The target was the delta subunit of DNA polymerase III from an uncultured bacterium.

Target sequence: MAKQETTCDDILKELRAKQYRPVYYLMGEESYYIDLISDYIVDNVLTDTEKEFNLTVVYGADVDIATVINAAKRYPMMSERQVVVVKEAQAIRNMEELSYYLQKPLNSTILVLCHKHGVLDRRKKLAAEIEKVGVLFESRR

Starting nanobody, numbered sequentially: QVQLVESGGGLVQAEGSLRLSCLVSGDISRYALVGWYRQAPGKQREFVARILSSGSTKYADSVRGRFTISKDNSKKTLYLQMGSLQPEDTAVYYCRLLASGSYWGQGTQVTVSS

Structure prediction before any mutation:
């Protein structure tokens, strides 16, 4: 069955139109497009004032997925949205438990996972769950 | 706890140049956004320039073409090169590191005489 993959340009077009998904899983061997999309979200979704209390950036090696889920379930403070960015998401422990959050993601949260140097196993439920509610993007050379 | 030490401010004549430095006690590359803001007396703190982890830069319209932001990860230092300074550039300049919340420096005074 032919499947069209979401492109970086598709994602950036939606973001410029302020059409946000609750989850962006950005993966692959080419870090450039992962950084381009995540930097756009960091820079443009929140005003400078909103970023103070509504932007969270963590590294996967420093947290487990439960910590990320807890952050993602917070409501924004004096903002329509919060942004949670997980850098180096390939290092996070227990990533499959993200499935519990994906059952009912908080619509006021934009969760961005930057998985460098590899990809999720597309045969597993997690990849399909991400595509159902959000964006699964593979950055290729 | 990260510490920020700003330097390079001072009194300068109009059309002069200054370079501000912000020495960071930790690894700058861990921050999604690093930048400079300024606050003139009686005004709100305003954006000046920022550099993202990708190296992408952005400038306020009032400083575009005159100011250059850069960073040196090996020296753990964020820079703001300010050229063609005008009296309206007079302000306290702050560096900012953004991750989970923001870290702000104490500020360095820049005063541009006419």
């Amino acid at each position: 069955m032919a499947k069209q993959e979401t492109t970086c340009d598709d994602i950036l077009k939606e973001l410029r139109a302020k059409q946000y998904r609750p989850v962006y899983y950005l993966m692959g061997e080419e870090s450039y497009y992962i950084d381009l999309i995540s930097d756009y979200i960091v820079d443009n979704v929140l005003t400078d004032t909103e970023k103070e209390f509504n932007l969270t950036v963590v590294y996967g090696a420093d947290v487990d997925i439960a910590t990320v889920i807890n952050a993602a379930k917070r409501y924004p403070m004096m903002s329509e949205r919060q942004v949670v960015v997980v850098k180096e998401a390939q290092a996070i422990r227990n990533m499959e438990e993200l499935s519990y959050y994906l059952q009912k993601p908080l619509n006021s949260t934009i969760l961005v996972l930057c998985h460098k140097h590899g990809v999720l196993d597309r045969r597993k439920k997690l990849a399909a769950e991400i595509e159902k509610v959000g964006v699964l993007f593979e950055s290729r050379r | 706890q990260v510490q920020l030490v700003e330097s390079g401010g001072g009194l300068v004549q109009a059309e002069g140049s200054l370079r501000l430095s912000c020495l960071v006690s930790g690894d700058i590359s861990r921050y999604a956004l690093v930048g400079w803001y300024r606050q003139a007396p009686g005004k709100q703190r305003e954006f000046v320039a920022r550099i993202l982890s990708s190296g992408s830069t952005k400038y306020a319209d009032s400083v575009r073409g005159r100011f250059t932001i850069s960073k040196d990860n090996s020296k753990k230092t964020l820079y703001l090169q300010m050229g063609s300074l005008q009296p309206e550039d007079t302000a306290v300049y702050y560096c900012r590191l953004l991750a989970s919340g923001s870290y702000w420096g104490q500020g360095t005074q820049v005063t541009v005489s006419s």

All structures and binding effects described here were computed, not measured.

## Variant 1

Ala32Val, Leu33Lys and Leu98Ile altered CDR1 and CDR3 of the nanobody. Ala32 rested on target Val57, Leu33 grazed target Lys51, and Leu98 lay against target Lys51 and Leu55. The mutations were predicted to weaken binding greatly. No reliable pose emerged, but β-branched valine and isoleucine may have fitted this surface poorly.

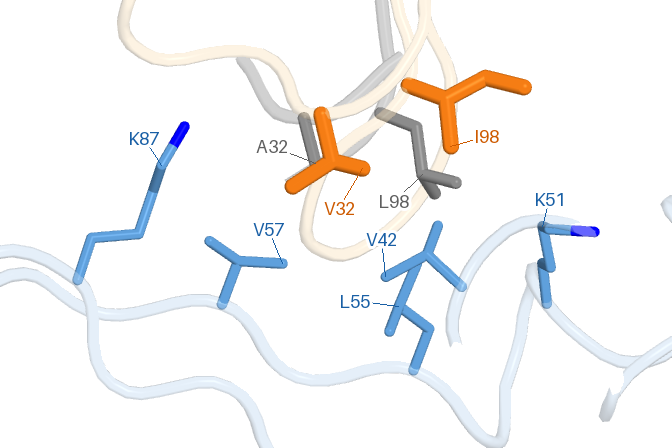
Ala32Val and Leu98Ile near target Lys51, Leu55 and Val57, with old side chains gray, new ones orange and target residues blue. These views use one predicted model apiece and draw its polar contacts as dashes; the description keeps to bonds found in a majority of the models.

## Variant 2

Ser29Phe and Tyr31His changed CDR1, where Ser29 made a backbone hydrogen bond with target Tyr59 and Tyr31 brushed target Lys87. Predicted binding became much weaker. The complex could not be modelled with confidence, and the parent's contacts offered no clear explanation.

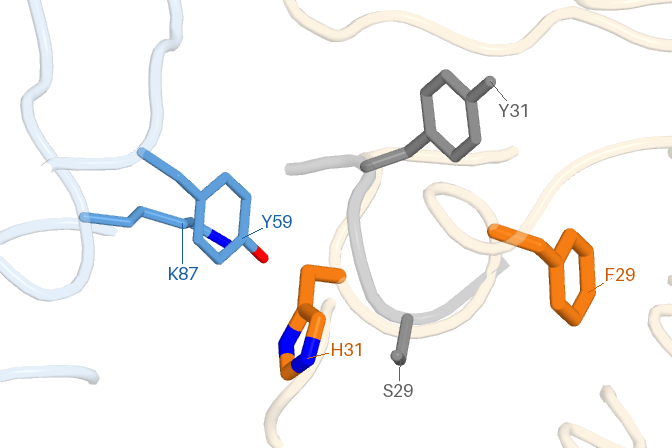
Ser29Phe and Tyr31His overlaid on the parent's pose, beside target Tyr59 and Lys87.

## Variant 3

Ser29Leu replaced the same serine, while Ala99Gly altered a CDR3 residue that shared a backbone-to-backbone hydrogen bond with target Val57. The pair was predicted to weaken binding. New contacts were uncertain, although both variants at position 29 were consistent with a preference for a small side chain.

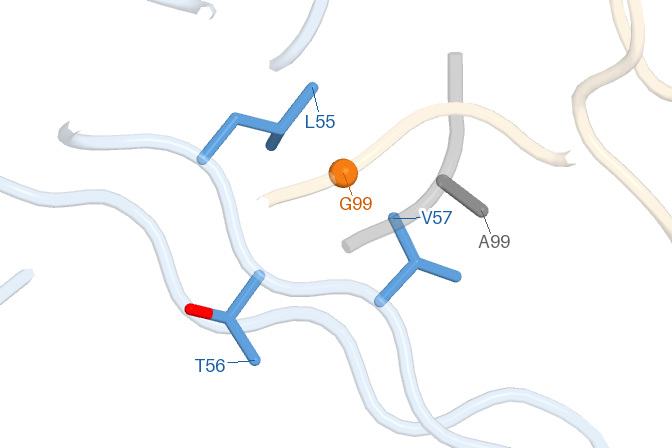
Ala99Gly beside target Leu55, Thr56 and Val57.

## Variant 4

Tyr31Glu changed the ring near target Lys87, and Leu52His replaced a CDR2 leucine lying against target Asp39 and Asp43. Modelled binding weakened sharply, leaving no dependable pose. Loss of the aromatic ring or of the leucine's fit could have been responsible.

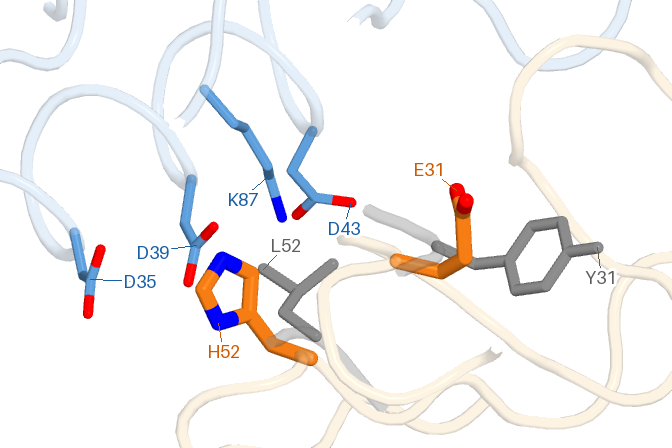
Tyr31Glu and Leu52His superimposed on the parent's pose, with target Asp39, Asp43 and Lys87.

## Variant 5

Arg96Leu, Gly101Ser and Ser102Leu all fell in CDR3. Target Glu52 formed a salt bridge with Arg96 and a hydrogen bond with Ser102, while Gly101 lightly touched target Glu52 and Leu55. A large weakening of binding was predicted. The new arrangement was unresolved, but leucine side chains can supply neither polar interaction, which probably contributed.

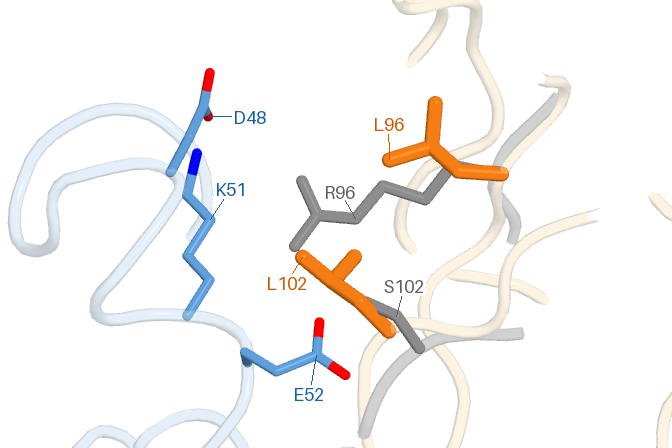
Arg96Leu and Ser102Leu placed on the parent's pose, near target Asp48, Lys51 and Glu52.

## Variant 6

Ser53Pro and Ser54Gly replaced two CDR2 serines hydrogen-bonded to target Asp39, and Ala99Lys enlarged the residue beside target Val57. Together they were predicted to weaken binding severely. No convincing complex resulted. Removing both hydroxyls may have cost the aspartate its partners, or lysine may have been too bulky.

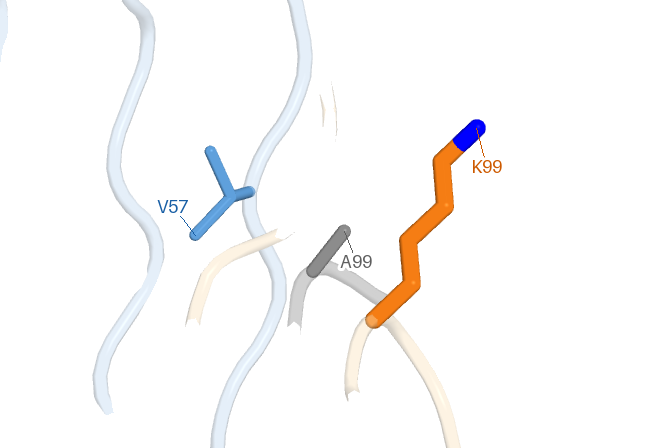
Ala99Lys next to target Val57.

## Variant 7

Tyr31Phe removed a hydroxyl from the ring near target Lys87, and Ala99Gly trimmed the residue whose backbone bonded to target Val57. This combination was predicted to strengthen binding, and it became the parent.

Phe31 still only brushed target Lys87. Gly99 lost the hydrogen bond and merely skimmed target Leu55, Thr56 and Val57, while nanobody Leu33 settled against target Lys51. These contacts did not readily explain the gain. Ala99Gly had also appeared in variant 3, so the opposite outcomes pointed to the importance of its accompanying mutation.

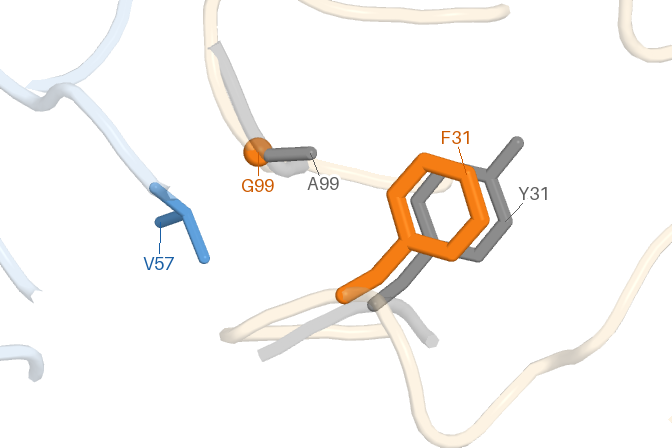
Tyr31Phe and Ala99Gly, shown with target Val57.

## Variant 8

Leu33Glu put an acid in place of the CDR1 leucine resting on target Lys51. Val34Leu changed a neighbor with no persistent target contact, and Gly99Ala restored the methyl group near target Val57. Binding was predicted to strengthen greatly, and all three mutations passed into the new parent.

Glu33 formed a salt bridge with target Lys51, Ala99 nestled against target Val57, and Ser53 gained contact with target Asp35. The charge pair and added packing plausibly outweighed two apparent costs: Glu33 lay near the like charges of target Asp43 and Asp48, and framework Tyr37 lost its hydrogen bond and packing with target Asp48. No single mutation could be credited.

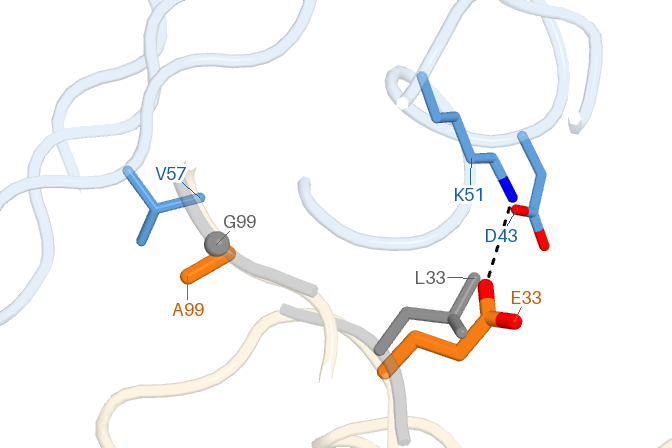
Leu33Glu and Gly99Ala with target Asp43, Lys51 and Val57.

## Variant 9

Asp27Gln, Phe31Asp and Glu33Ser reworked CDR1. Asp27 and Phe31 made glancing contacts with target Tyr59 and Lys87, respectively, while Glu33 paired with target Lys51. The set was predicted to weaken binding substantially. No pose was trustworthy, but loss of the salt bridge or the aromatic ring was a plausible cause.

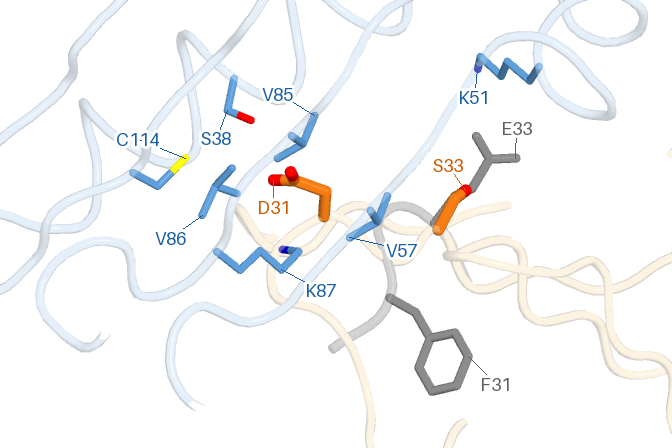
Phe31Asp and Glu33Ser overlaid on the parent's pose, near target Lys51, Val57 and Lys87.

## Variant 10

Leu98Ile reshaped the side chain lying on target Lys51 and Leu55, and Ala99Gly removed the methyl touching target Val57. Computed binding was far weaker, with no reliable geometry. Because glycine had been tolerated in variant 7 and isoleucine also featured in variant 1, suspicion fell on Leu98Ile, although this parent may have depended on Ala99.

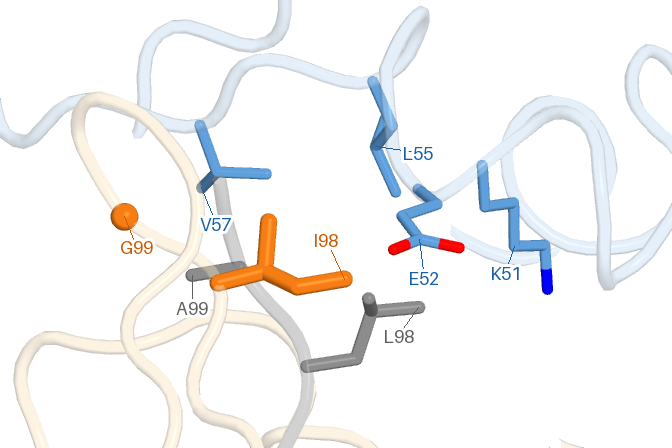
Leu98Ile and Ala99Gly beside target Lys51, Leu55 and Val57.

## Variant 11

Arg30Tyr, Phe31Gln and Ser54Met spanned CDR1 and CDR2. Arg30 lay against target Tyr59 and formed a salt bridge with target Asp62, and Phe31 grazed target Lys87. Ser54 touched target Asp35 and Leu36 while hydrogen-bonding to target Asp39. Predicted binding weakened markedly. The new contacts were undetermined, but tyrosine lacks arginine's charge and methionine lacks serine's hydroxyl, so polar interactions were probably lost.

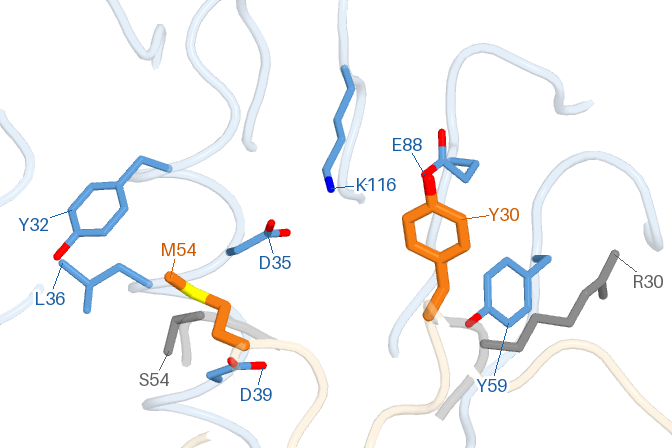
Arg30Tyr and Ser54Met with target Asp35, Leu36, Asp39 and Tyr59.

## Variant 12

Arg30Leu removed the partner of target Asp62, Leu98Glu replaced the leucine on target Lys51 and Leu55, and Gly101Ser added a side chain near target Glu52. The prediction was much weaker binding, without a credible pose. Likely costs included the missing salt bridge and a charge placed against nonpolar surface.

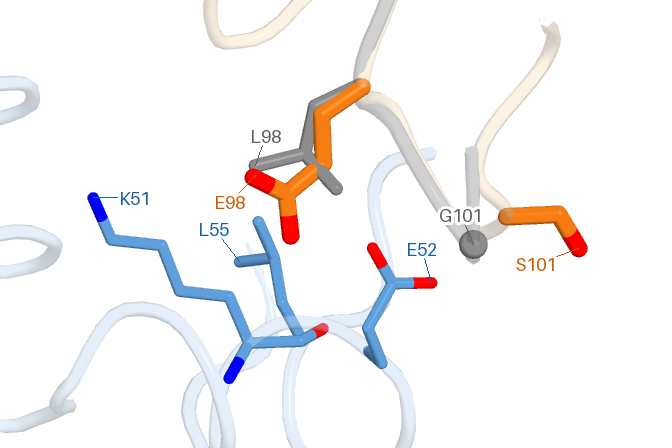
Leu98Glu and Gly101Ser superimposed on the parent's pose, by target Lys51, Glu52 and Leu55.

## Variant 13

Glu33Asp shortened the acid paired with target Lys51. Ser53Leu replaced a residue touching target Asp35 and hydrogen-bonded to target Asp39 and Lys87, while Ser100Gln lengthened one bonded to the backbone of target Val57. These mutations were predicted to weaken binding greatly. Placement was uncertain, but the altered lengths may have disrupted polar contacts, which depend on precise reach.

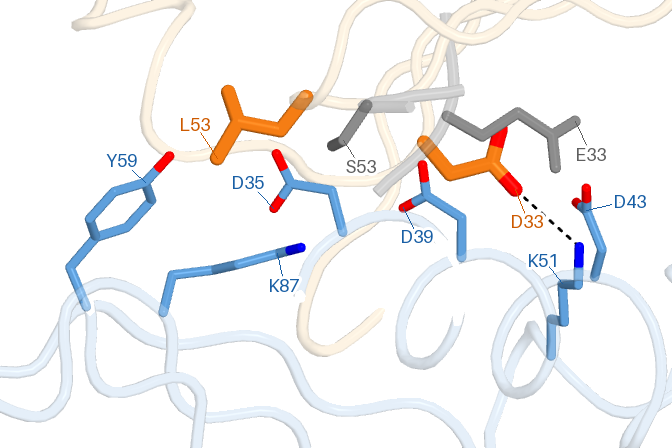
Glu33Asp and Ser53Leu near target Asp35, Asp39, Lys51 and Lys87.

## Variant 14

Arg30Met and Ser100Ile substituted nonpolar residues for the partners of target Asp62 and the target Val57 backbone. Binding weakened steeply in the prediction, and no clear pose remained. Neither new side chain could reproduce the original polar bond, a likely reason.

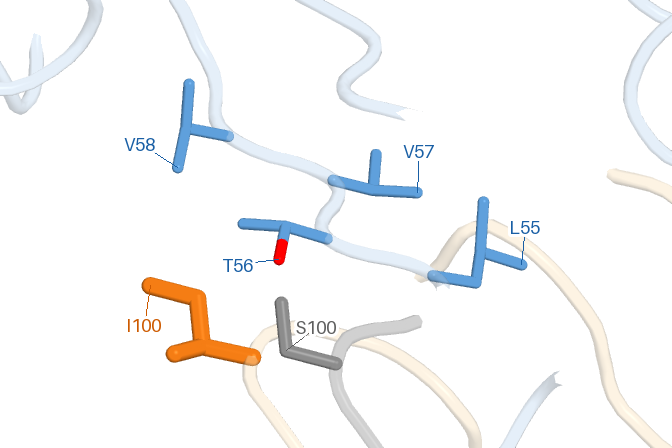
Ser100Ile alongside target Leu55, Thr56, Val57 and Val58.

## Variant 15

Ala32Lys and Ala99Val enlarged two alanines. Ala32 lightly touched target Asp39, Leu55, Val57 and Lys87, and Ala99 sat against target Val57. The pair was predicted to weaken binding severely. Without a dependable model, crowding remained an inference, though every variant that enlarged either alanine had fared poorly.

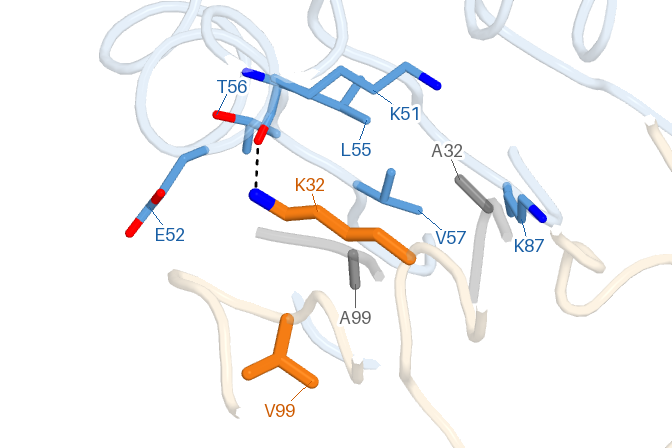
Ala32Lys and Ala99Val with target Leu55, Val57 and Lys87.

## Variant 16

Arg50Gln neutralized the CDR2 arginine paired with target Asp43, and Gly101Arg introduced a charge where glycine had skimmed target Glu52 and Leu55. Much weaker binding was predicted, and the new contacts could not be assigned. The lost salt bridge, or added bulk in CDR3, may have been responsible.

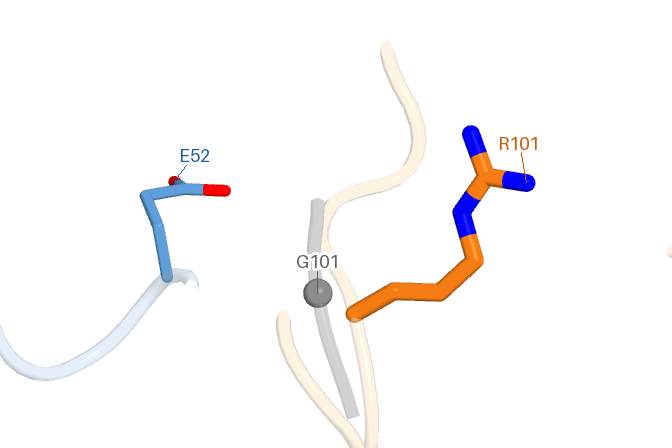
Gly101Arg placed on the parent's pose, beside target Glu52.

## The resulting design

Variant 8 was the best design: QVQLVESGGGLVQAEGSLRLSCLVSGDISRFAELGWYRQAPGKQREFVARILSSGSTKYADSVRGRFTISKDNSKKTLYLQMGSLQPEDTAVYYCRLLASGSYWGQGTQVTVSS

It carried Tyr31Phe, Leu33Glu and Val34Leu, with position 99 back at alanine. It was predicted to bind far more strongly than the starting nanobody, although confidence in its modelled interface was only moderate.

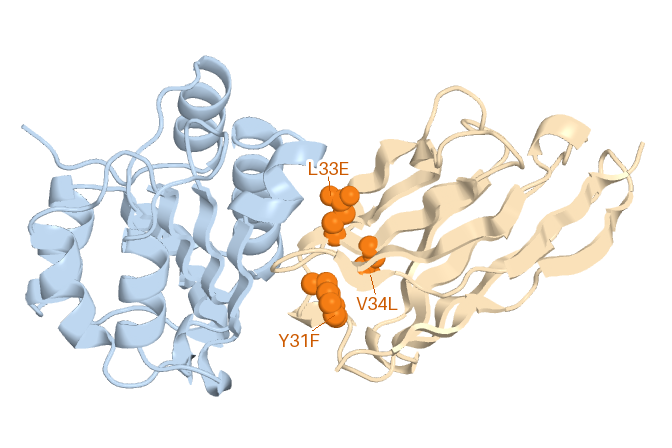
The final complex, with the target pale blue, the nanobody pale orange and the side chains from Tyr31Phe, Leu33Glu and Val34Leu as orange spheres.

The predictions favored a binder that complemented this largely acidic site. Nanobody Arg30, Arg50 and Arg96 paired with target Asp62, Asp43 and Glu52, respectively, while Glu33 met target Lys51. Small polar residues supplied hydrogen bonds: Ser53 and Ser54 to target Asp39, Ser100 to the target Val57 backbone, and Ser102 to target Glu52. Packing came from Leu52 on target Asp39, Leu98 on target Lys51 and Leu55, and the compact Ala99 on target Val57.

The predictions disfavored variants that removed those arginines or serines, replaced Leu52 or Leu98, shortened Glu33, enlarged Ala32 or Ala99, or made position 31 more polar. Because the mutations always came in groups, these preferences remained inferences about each position.